# Mutating a minibinder against a bacterial acyl dehydratase

The target was a bacterial acyl dehydratase: MNVGDTRTLELPRISRTTLALYAGASGDHNPAHIDIDACREVGIDDVFAHGMLSMAYLGHLLTDWVPQNKIRSYSVRFAAVTPVNAEPTCRGTVVRVEGSLAHLDLTTTLPDGTVTLRGTAVVTT

The starting minibinder was: MRVRRYRVRYRFRENGRDVFLDADVAVTDTSLRIEAVVTGADEADPDAVLENLYALGDRFLPADVGSTATITIDGDVIIIEYREN

This is the structural model for those sequences.
Amino acid sequence: MNVGDTRTLELPRISRTTLALYAGASGDHNPAHIDIDACREVGIDDVFAHGMLSMAYLGHLLTDWVPQNKIRSYSVRFAAVTPVNAEPTCRGTVVRVEGSLAHLDLTTTLPDGTVTLRGTAVVTT
Amino acid sequence: MRVRRYRVRYRFRENGRDVFLDADVAVTDTSLRIEAVVTGADEADPDAVLENLYALGDRFLPADVGSTATITIDGDVIIIEYREN
């Protein structure tokens, strides 16, 4: 790994079906992720993805890039909601290499430029 | 701030085999720490292991905008830490 190396993962549309399946699997049944009528009662236009689902997709970028046993840590800040039917792009960039460790900057962005996740990772080289 | 603690054995199947997450969970109204030991990981897809671990975290304290989550991996031990604003 070298400073400036990048990896991109374009996600398929995060459908209502995807959100329903994830709500069942996780047990997080908050209506904000499931029920458009409940969203509209409180002024939210439509359902949106669970934050941890978005973090899971960003984790896939890392495991596609490096073996899991080389991933030491990664951290994300949840910067904005990911709406239903979004097609996010995950991106990682190597910003520093120090000894056996590479430090990555991570983002997830929507087609309109909104950044939904910002983070960092530490991997061994 | 009141900490609730749980010990959980989470099982999922992958490629016809059982994978287990043996987890200590510490949760408050605003924070979560899960320390999990993974068995069967040699044979399991790492993406499947991590996806199930994220779902386990979401079960105890769902993520919110403005919050931070960190995953630390050390061999068969995986730690998730999450803190709200």
């Amino acid at each position: 790994m070298n400073v400036g190396d990048t990896r991109t993962l374009e996600l398929p549309r995060i459908s209502r079906t995807t959100l329903a399946l994830y709500a069942g699997a996780s047990g997080d049944h908050n209506p904000a992720h499931i029920d458009i009528d409940a969203c509209r009662e409180v002024g939210i236009d439509d359902v949106f993805a669970h934050g941890m689902l978005s973090m899971a997709y960003l984790g896939h970028l890392l495991t596609d890039w490096v073996p899991q046993n080389k991933i030491r840590s990664y951290s994300v800040r949840f910067a904005a909601v990911t709406p239903v039917n979004a097609e996010p792009t995950c991106r990682g960039t190597v910003v520093r290499v120090e000894g056996s460790l590479a430090h990555l900057d991570l983002t997830t962005t929507l087609p309109d430029g909104t950044v939904t996740l910002r983070g960092t990772a530490v991997v061994t080289t | 701030m009141r900490v609730r603690r749980y010990r959980v054995r989470y099982r999922f199947r992958e490629n016809g085999r059982d994978v287990f997450l043996d987890a200590d969970v510490a949760v408050t109204d605003t924070s979560l720490r899960i320390e999990a030991v993974v068995t069967g990981a040699d044979e399991a897809d790492p993406d499947a292991v991590l996806e199930n671990l994220y779902a386990l975290g979401d079960r105890f304290l769902p993520a919110d905008v403005g919050s931070t989550a960190t995953i630390t991996i050390d061999g068969d031990v995986i730690i998730i830490e999450y803190r709200e604003n």

All structures and binding changes here come from computational predictions of each variant's interface, not from measurements.

## The first helix and the loop after it

Here is what D to V at position 58 and A to M at position 63 together did to the starting binder: they sharply lowered its predicted affinity. In the first helix, valine still touched the target's D28 and M52 but lost aspartate's hydrogen bond to Y22. In the loop, methionine traded alanine's contacts with target G51 and F78 for M52. Either mutation could have been responsible, and neither was kept.

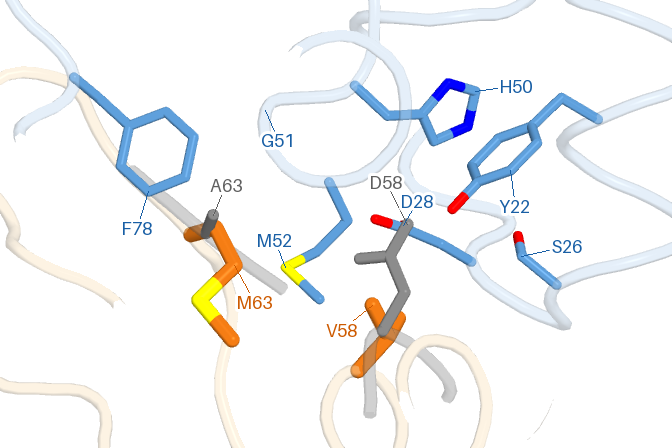
D to V at position 58 and A to M at position 63 near target Y22, D28, M52 and F78, with old side chains gray, new ones orange and target residues blue. These views use one predicted model apiece and draw its polar contacts as dashes; the description keeps to bonds found in a majority of the models.

Introducing D to T at position 47 raised predicted affinity, and this variant replaced the start as the incumbent, the design carried forward. Like aspartate, threonine lay against target H60 and hydrogen-bonded to T63, but it placed no negative charge beside target D64. Relief of that repulsion probably explained the gain.

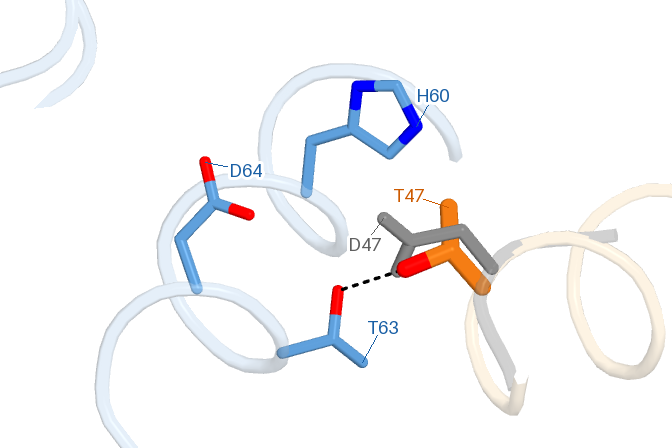
D to T at position 47, beside target H60, T63 and D64.

The predicted verdict on L to S at position 50 was weaker binding. Leucine, in the first helix, had only grazed target T63 and Q68. Serine made a hydrogen bond to Q68, but the binder's T47 lost its bond to T63, apparently a poor exchange.

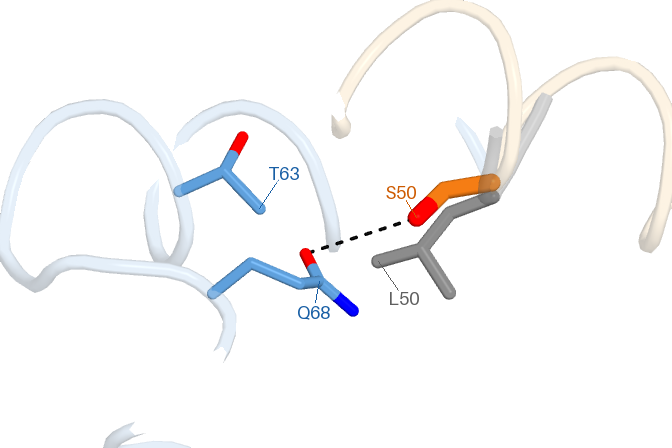
L to S at position 50, with target T63 and Q68.

What L to Q at position 50 did to modelled binding was weaken it. Glutamine brushed target T63 and Q68 as lightly as leucine had, so the contacts offered no explanation.

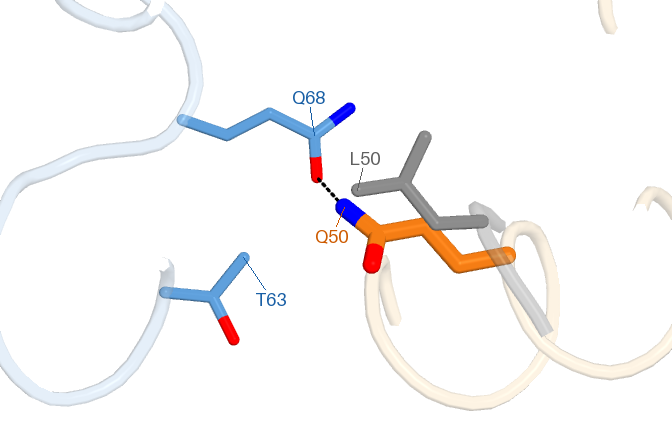
L to Q at position 50, near target T63 and Q68.

Engineered into the incumbent, A to M at position 63, this time alone, loosened predicted binding. Methionine kept alanine's contacts with target G51 and F78 and added M52, while the binder's Y82 came away from F78. A long side chain in this loop may have crowded its neighbours.

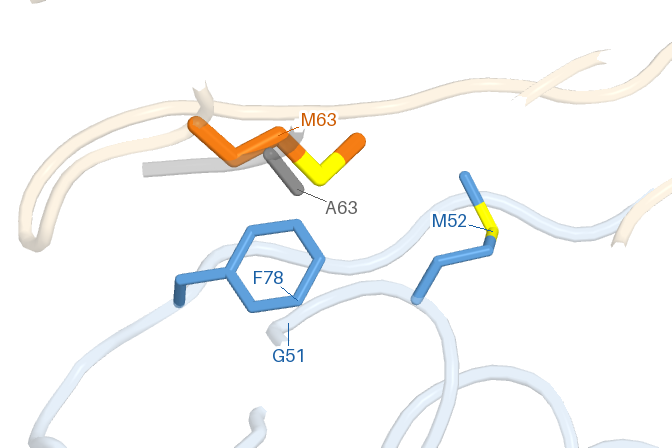
A to M at position 63, among target G51, M52 and F78.

Here is what L to I at position 50 did: it lowered computed affinity. Isoleucine rested more firmly on target Q68 than leucine had, which did not account for the loss. Its beta-branched shape, generally less comfortable in a helix, may have mattered.

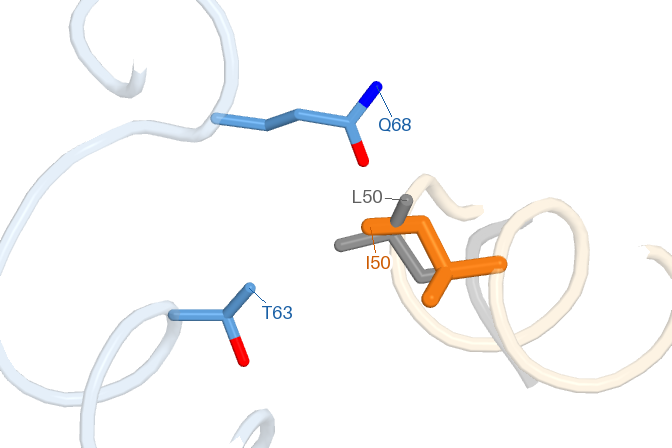
L to I at position 50, facing target T63 and Q68.

## The paired strand and the neighbouring helix and loop

Introducing I to W at position 73 left predicted affinity about the same, so isoleucine stayed. In the binder's fourth strand, it had touched the target's I71 and shared a backbone hydrogen bond with R72. Tryptophan kept both and spread onto target Q68, R72, S73 and Y74, without evident benefit from the extra surface.

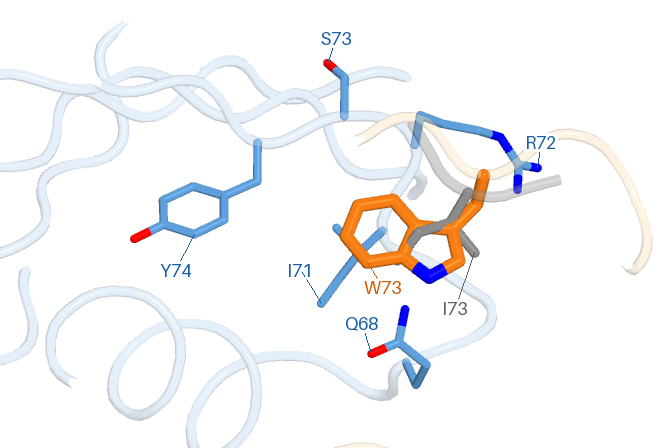
I to W at position 73, alongside target Q68, I71, R72, S73 and Y74.

For T to F at position 70, the computed verdict was much weaker binding. Threonine had both touched and hydrogen-bonded to target S75, whereas phenylalanine only touched it. The backbone of the binder's A69 also lost its bond to S75, suggesting that the small hydroxyl-bearing residue supported a polar network between the strands.

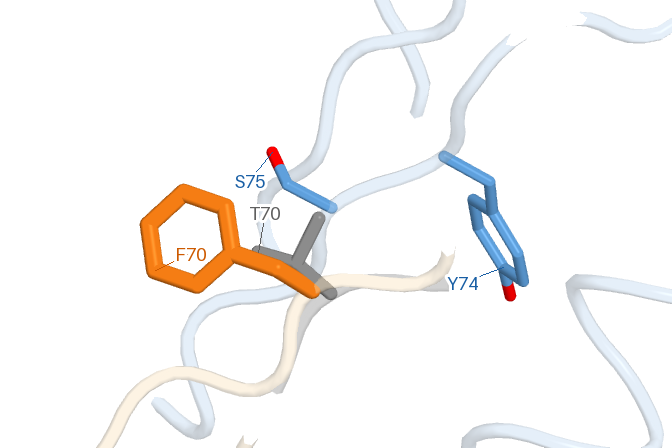
T to F at position 70, opposite target Y74 and S75.

The effect of D to N at position 58 was to weaken predicted binding. Asparagine replaced the like-charge pairing with target D28 by a hydrogen bond and added contact with S26, but gave up the bond to Y22. Removing the charge was evidently not enough, and the contacts did not clearly explain the loss.

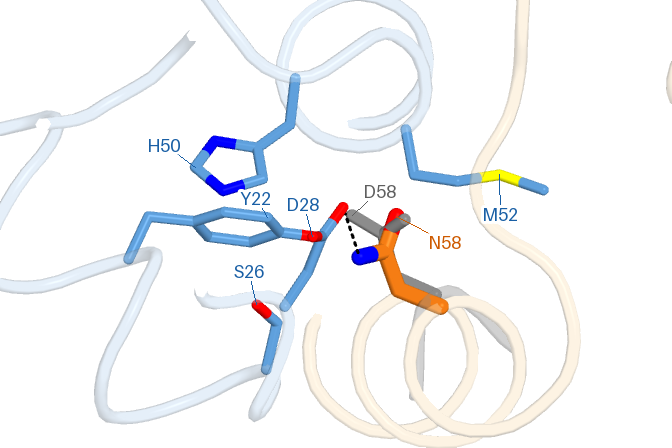
D to N at position 58, among target Y22, S26, D28 and M52.

Built into the incumbent, Y to F at position 54 roughly preserved modelled binding and was not adopted. The ring, projecting from the first helix, stayed on target M55 and A56 and also reached M52 and Y74. Tyrosine's hydroxyl had no hydrogen bond to the target in this incumbent and seemed dispensable in this setting.

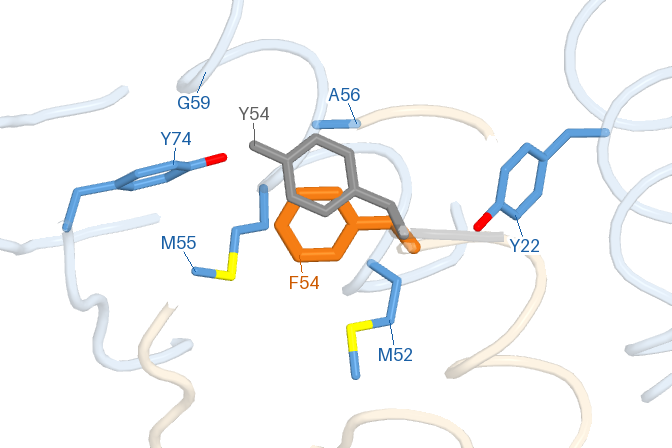
Y to F at position 54, with target M52, M55, A56 and Y74.

Here is what A to Q at position 63 did together with I to E at position 71: the pair lowered predicted affinity. Glutamine kept alanine's contacts and added hydrogen bonds to the backbone of target G51 and M52, but the binder's nearby P62 and V65 lost touch with target D28 and V81, respectively. Glutamate retained the backbone bond to target Y74 but lost isoleucine's contact with M55. Loop crowding or a charge near that nonpolar surface could have been responsible.

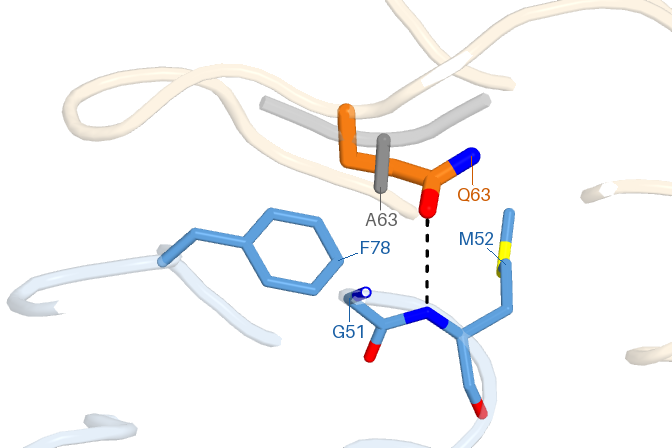
A to Q at position 63, beside target G51, M52 and F78.

Introducing A to Y at position 69 reduced computed affinity. Tyrosine kept alanine's contacts with target M55 and F78 and the backbone pairing with V76, and it reached M52. However, the bond to target S75 disappeared and the binder's Y82 left F78, as though the site had little room for a ring.

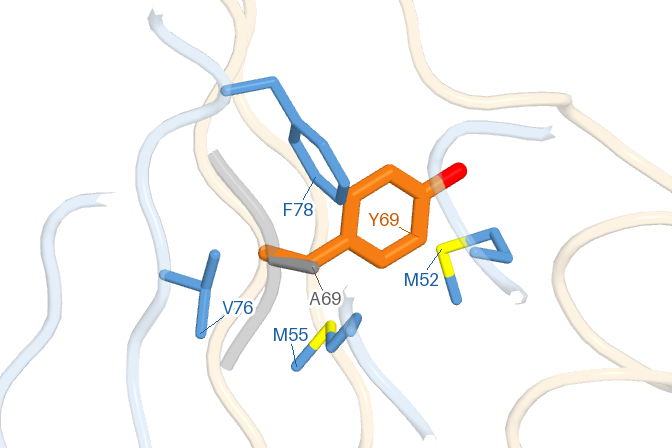
A to Y at position 69, among target M52, M55, V76 and F78.

The predicted verdict on D to S at position 58 was improved binding, and serine joined T47 in the incumbent. It gave up aspartate's bond to target Y22, stayed against M52 and hydrogen-bonded to D28 without charge repulsion. The binder's Y54 also gained contact with target M52 and Y74, and its R59 with target S26. Since asparagine had also bonded to D28 yet fared worse, serine's smaller size may have let the helix settle better.

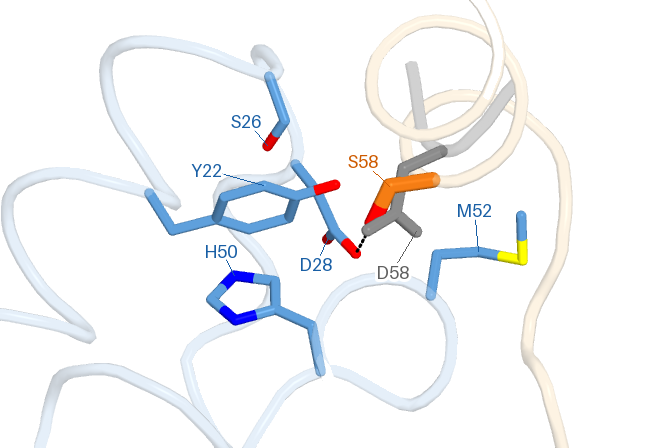
D to S at position 58, near target Y22, S26, D28 and M52.

## Around the target's M55 and Y74

What Y to F at position 54 did to this new incumbent was weaken its predicted binding. Phenylalanine kept tyrosine's contacts with target M52, A56 and Y74 and added M55, which left the loss unexplained. The same mutation had been neutral before serine arrived at position 58, so its effect appeared to depend on its surroundings.

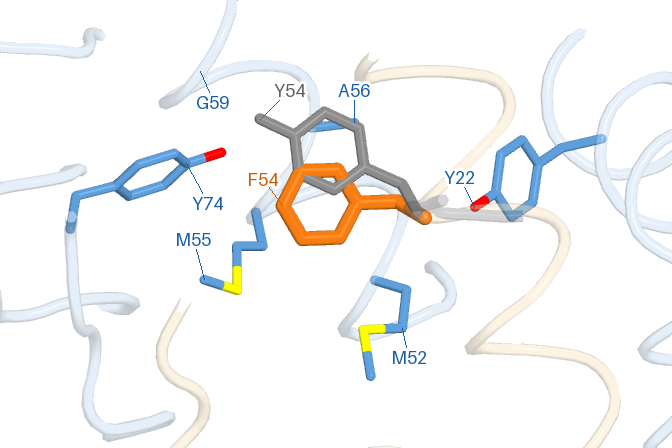
Y to F at position 54, facing target M52, M55, A56 and Y74.

Engineered together into the incumbent, L to H at position 50 and I to L at position 71 greatly tightened predicted binding, and both were kept. Where leucine had only skimmed target T63, histidine lay against T63 and Q68 and hydrogen-bonded to Q68. At position 71, leucine preserved the backbone bond to target Y74 and shifted side-chain contact from M55 to Y74. Histidine's blend of packing and polarity may have helped, as may leucine's fit, but neither mutation was tested alone.

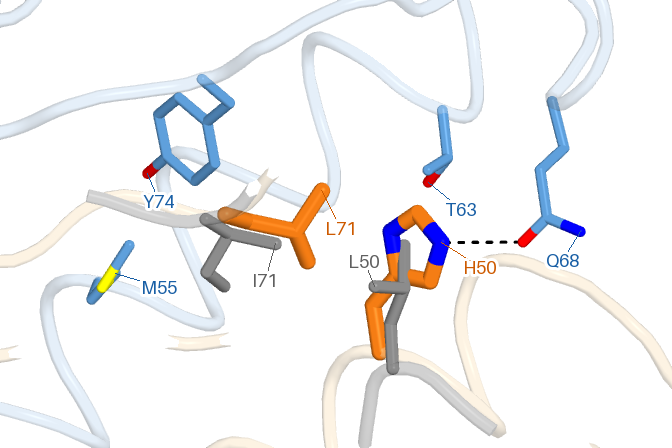
L to H at position 50 and I to L at position 71, with target M55, T63, Q68 and Y74.

Here is what A to F at position 69 did: it lowered modelled affinity. Phenylalanine retained alanine's packing and its backbone's bonds to target S75 and V76. It also reached target M52, but the binder's A63 and Y82 lost contact with that residue. As with tyrosine, the ring seemed to displace existing packing.

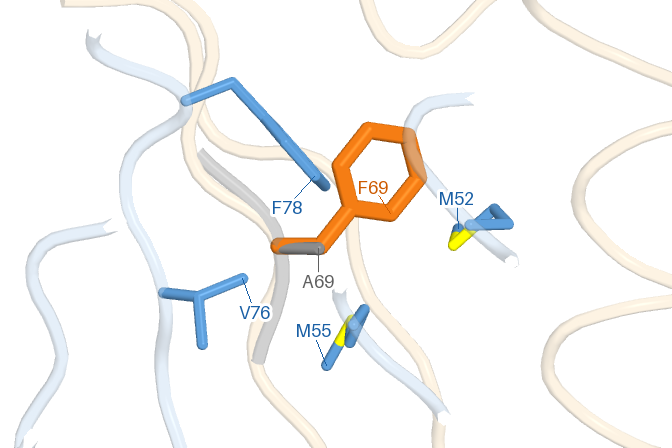
A to F at position 69, beside target M52, M55, V76 and F78.

## The whole interface

The best design carried T47, H50, S58 and L71. It was predicted to bind far better than the start, with a confidently modelled interface.

Its sequence was: MRVRRYRVRYRFRENGRDVFLDADVAVTDTSLRIEAVVTGADEADPTAVHENLYALGSRFLPADVGSTATLTIDGDVIIIEYREN

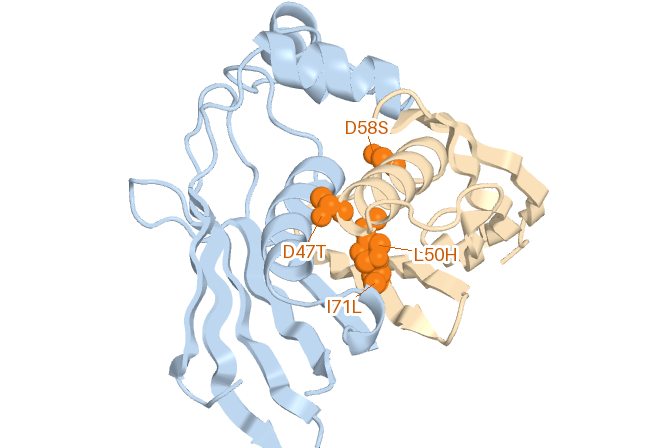
The final complex, with the target pale blue, the binder pale orange and side chains that differ from the start as orange spheres.

The predictions favored a binder whose fourth strand paired with the backbone of target R72, Y74, V76 and F78, while its first helix covered the adjacent helical surface. On that binder helix, they preferred small, neutral hydroxyl residues near the target's acids: threonine at 47 near D64 and serine at 58 near D28. Tyrosine was the safer ring at 54, and histidine at 50, facing target T63 and Q68, was favored in combination with leucine at 71 against target Y74.

In the binder's loop and strand, the predictions favored alanine at 63 and 69, over the target's methionines and F78, and threonine at 70 to bond with target S75. They argued against bulky residues at those three positions, aspartate at 47, asparagine at 58, and serine, glutamine or isoleucine at 50. Extra contact alone was a poor guide to predicted affinity, especially when it cost a neighbouring residue its own.